The target is a DUF1829 domain-containing protein from Eubacteriales.

Target sequence: MAQLDIDFSKQYLEWLKQNIEQYQVRDSIFRITLPFLDRNNDCVEVYIVDNGDGTYQITDDGATINDLEFSGFDIETSERRKKILNSIIAAYGITRLDTNELVVKCTRDDLPLKKHMLAQCMVKVSDMFYLSKNTIQSVFLDDVQSFFDANDVRYVDNICLTGKSKLTTHYDFAIARSKKSAERFIKVVNNMDLNAARNIIFAWNDTKDMRQPEAKLYAFIQNTDKKISDDAIGALKEYEIKPALWSKKDSYISELIA

Starting nanobody, numbered sequentially along the chain: EVQLVESGGRLVRTGGSLRLSCAASGRSISDYGMGWFRQAPGKEREVVAAIGSITGRPWHADFVKGRFTISRDNAKNTVYLQMNSLKPEDTAVYYCAARGLDTVSNDDIDYWGQGTQVTVSS

All structures and binding changes here are computed predictions, not laboratory measurements.

The first variant swaps N to L at position 106, in the binder's CDR3 loop. N106 rests against target L97 and D98 and hydrogen-bonds to the backbone and side chain of D98. Predicted affinity falls, so N106 stays. The variant cannot be placed reliably on the target, but leucine has no polar side-chain group, and the loss of hydrogen bonding is a likely cause.

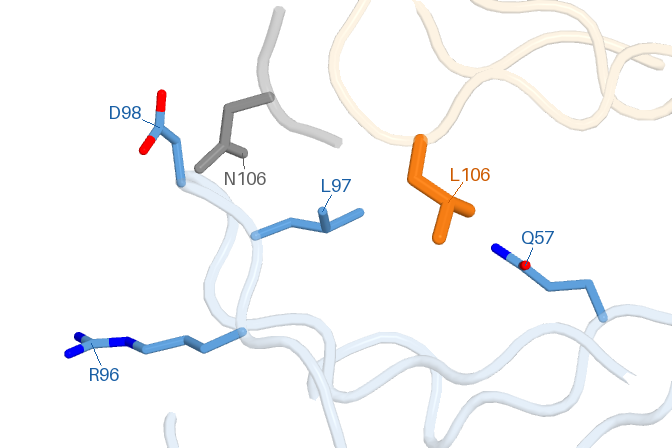
N to L at position 106, overlaid on the earlier pose, with the old side chain gray, the new one orange and target Q57, R96, L97 and D98 blue. The close-ups each come from a single predicted structure, whose polar contacts are dashed; the text counts only contacts that most of the models share.

Also in CDR3, binder D102 lies against target N51. Swapping D to Y at position 102 is expected to hurt binding, and the swap is dropped. No trustworthy pose emerges, though an aromatic ring may be too bulky beside this target loop.

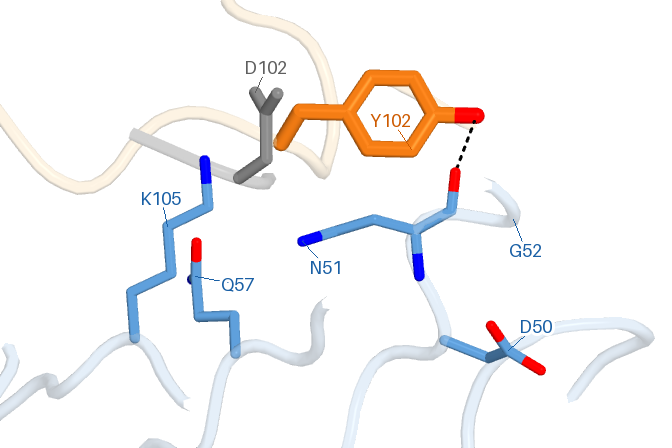
D to Y at position 102, near target N51, Q57 and K105.

Next comes R to S at position 99, where the CDR3 arginine only grazes target L97, T99 and E101. Predicted affinity drops, and R99 is kept. The variant's placement is uncertain, and such light contacts do not explain the loss. Arginine's positive charge may suit this acidic stretch of the target.

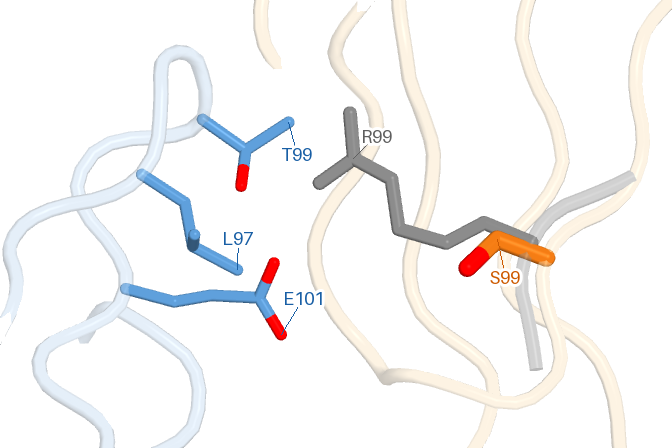
R to S at position 99, overlaid on the earlier pose beside target L97, T99 and E101.

Back at the aspartate that touches target N51, the swap is D to Q at position 102. Predicted affinity is about unchanged, so the starting nanobody remains the best design so far. Glutamine still meets N51, while binder W59 gains a hydrogen bond to target E69 and binder V104 reaches target Q57. The negative charge at 102 appears dispensable.

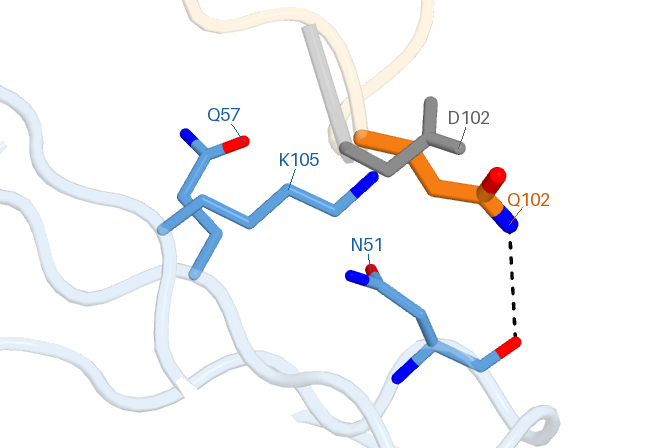
D to Q at position 102, with target N51, Q57 and K105.

Binder L101, in CDR3, sits on target I29 and V49, and its backbone hydrogen-bonds to target Q57. With L to H at position 101, predicted affinity holds roughly steady, and leucine stays. Histidine makes the same contacts, probably because its ring covers a similar surface and the backbone bond needs no particular side chain.

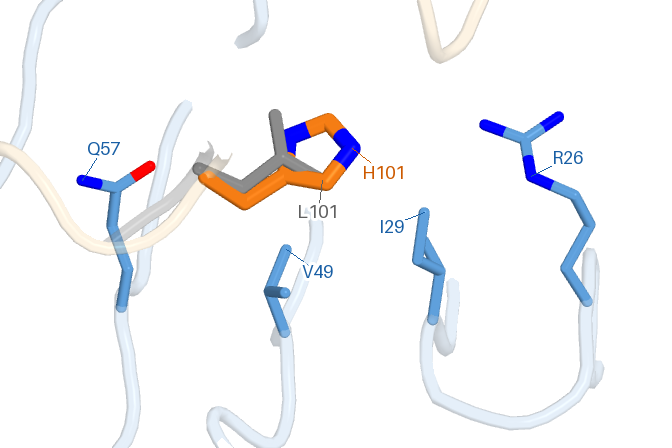
L to H at position 101, among target R26, I29, V49 and Q57.

In CDR2, binder I54 nestles against target I29, Y47 and D61. Swapping I to L at position 54 lowers predicted affinity and is not carried forward. The new contacts cannot be modelled with confidence. Since both side chains are hydrophobic and equal in size, the fit may depend on where isoleucine branches.

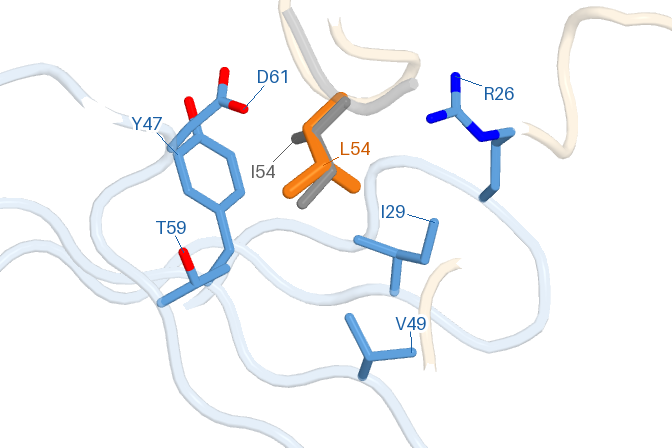
I to L at position 54, with target I29, Y47 and D61.

Another variant swaps N to T at position 106, replacing the asparagine that touches target L97 and bonds to target D98. Predicted affinity falls, leaving the best design so far unchanged. There is no dependable pose to inspect. Threonine is polar but shorter, so this result and the leucine one suggest that the site needs both the reach and the hydrogen bonding of asparagine's amide.

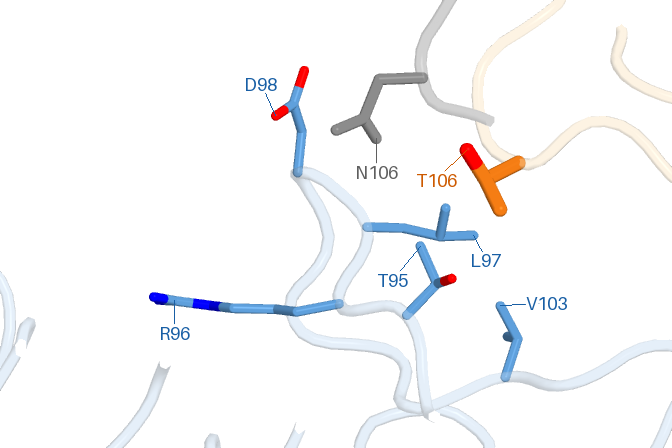
N to T at position 106, overlaid on the earlier pose near target L97, D98 and V103.

In CDR1, binder G33 has no consistent contact with the target. With G to N at position 33, predicted affinity rises, and this variant becomes the best design so far. N33 only brushes target E101, but binder S53 gains a side-chain hydrogen bond to target R26. The benefit may be partly indirect, with asparagine steadying the neighboring loops.

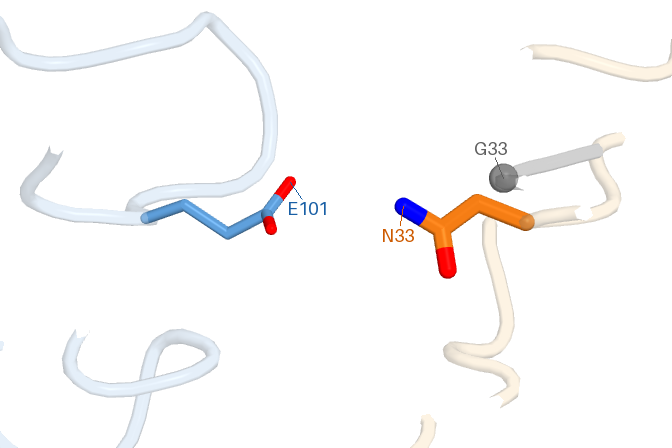
G to N at position 33, beside target E101.

On that background comes T to A at position 103, a CDR3 residue whose backbone hydrogen-bonds to target Q57. Predicted affinity rises sharply, and the swap is kept. The backbone bond persists, binder N33 now hydrogen-bonds to target E101, and binder R99 forms a salt bridge with target D98. Meanwhile, binder V104 leaves target V103, and binder N106 loses its bond to the D98 side chain. A smaller residue plausibly lets CDR3 settle into a better position.

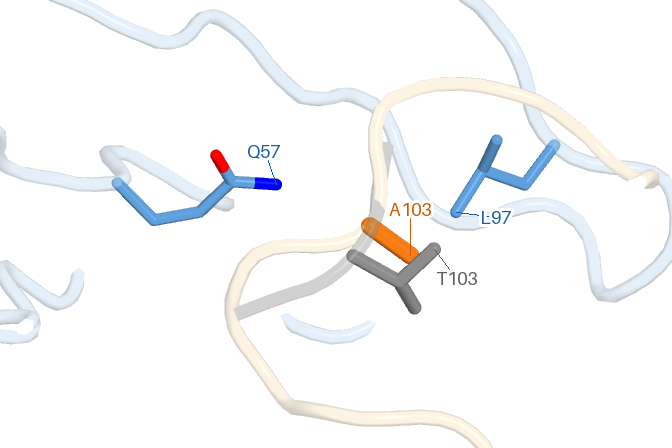
T to A at position 103, with target Q57 and L97.

Binder G52, in CDR2, makes no lasting contact with the target. Swapping G to T at position 52 is expected to help binding, and T52 joins N33 and A103 in the best design so far. Threonine hydrogen-bonds to target D61 and presses against both it and target E101. Filling this space with a small polar group seems to outweigh a lost salt bridge between binder D31 and target R26.

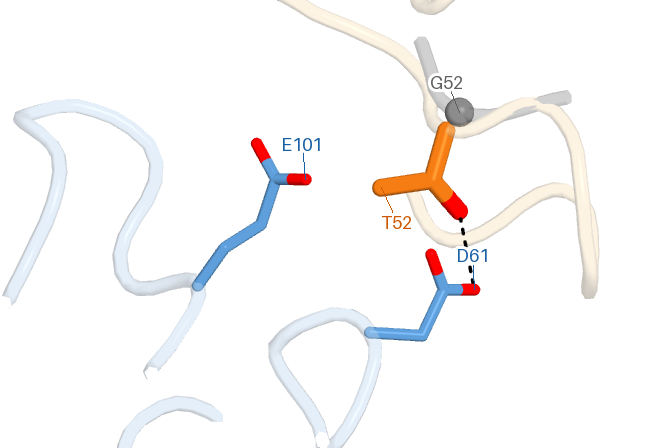
G to T at position 52, next to target D61 and E101.

Its neighbor, binder S53, hydrogen-bonds to target R26 through both backbone and side chain. After S to R at position 53, predicted affinity falls steeply, so serine stays. Only the backbone bond to R26 survives, and a bond gained between the binder's L101 backbone and target Q57 does not compensate. The likely costs are the missing hydroxyl and a bulky positive group placed beside another arginine.

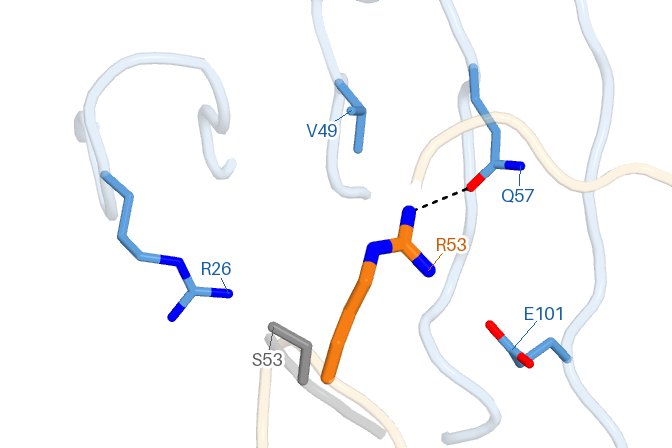
S to R at position 53, with target R26, V49, Q57 and E101.

The next swap is A to L at position 103, where the alanine backbone bonds to target Q57. It is expected to hurt binding badly and is set aside. Leucine merely skims Q57, and the salt bridge from binder R99 to target D98 disappears, although binder V104 regains target V103. Alanine outperforms both threonine and leucine, which suggests that bulk here pushes the loop out of place.

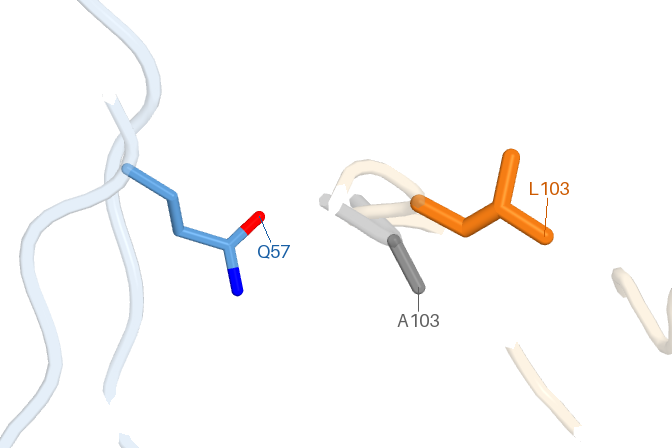
A to L at position 103, beside target Q57.

Binder V104, in CDR3, leans on target K105. With V to D at position 104, predicted affinity stays about level, and valine is retained. Aspartate forms a salt bridge with K105, and the backbone of binder D102 also bonds to that lysine. These gains may only repay the lost packing and the cost of stripping water from charged groups.

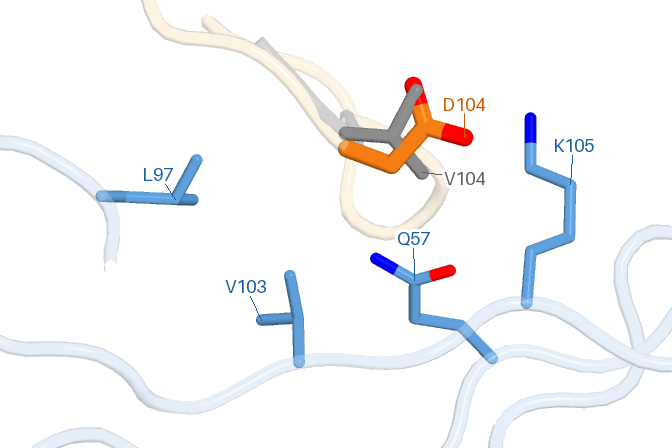
V to D at position 104, among target Q57, L97, V103 and K105.

In the best design so far, binder D102 only lightly touches target N51, Q57 and K105. Swapping D to G at position 102 lowers predicted affinity, so aspartate stays. Glycine grazes N51 and Q57, while the binder's L101 backbone bonds to Q57 and its V104 meets target V103. These contacts do not readily explain the fall; glycine may leave CDR3 too flexible.

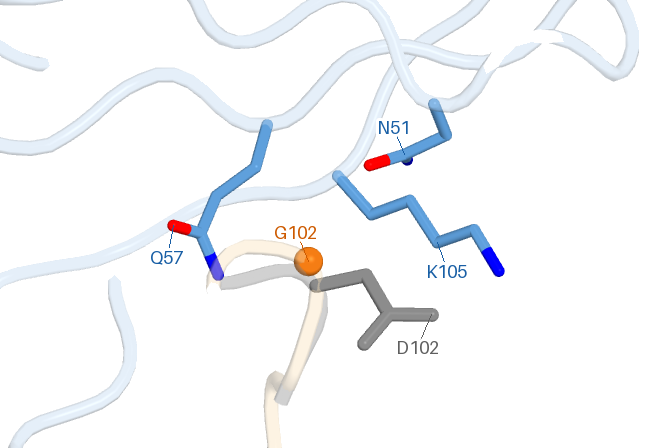
D to G at position 102, with target N51, Q57 and K105.

The best design overall combines G to N at position 33, G to T at position 52 and T to A at position 103. Its predicted affinity is far above that of the start, and its interface is modelled with confidence.

Final sequence: EVQLVESGGRLVRTGGSLRLSCAASGRSISDYNMGWFRQAPGKEREVVAAITSITGRPWHADFVKGRFTISRDNAKNTVYLQMNSLKPEDTAVYYCAARGLDAVSNDDIDYWGQGTQVTVSS

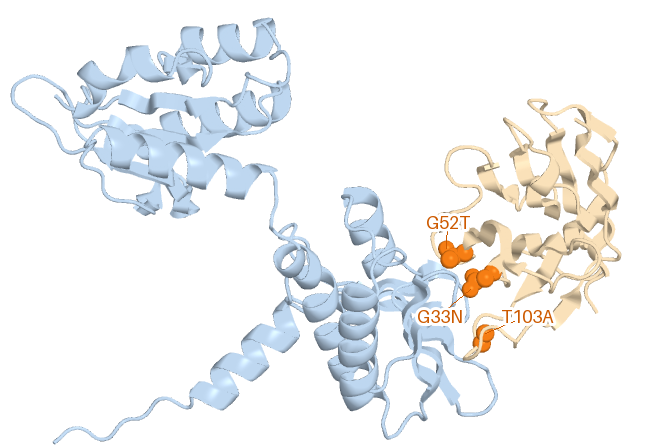
The whole final complex, with the target pale blue, the binder pale orange and the side chains that differ from the start as orange spheres.

Against this target, the predictions favor an interface carried by CDR2 and CDR3, supported by binder N33 bonding to target E101. In CDR2, they favor small hydroxyl side chains, with T52 bonding to target D61 and S53 to target R26, and isoleucine at 54 against target I29 and Y47. Binder T55, R57 and W59 also contact the target, though no variant tests them.

In CDR3, the predictions favor arginine at 99 and asparagine at 106 to engage target D98, and a small residue at 103 whose backbone bonds to target Q57. There is more latitude elsewhere, with L or H at 101, D or Q at 102 and V or D at 104 faring similarly. The choices expected to hurt are arginine at 53, leucine at 54, serine at 99, tyrosine or glycine at 102, bulk at 103, and leucine or threonine at 106.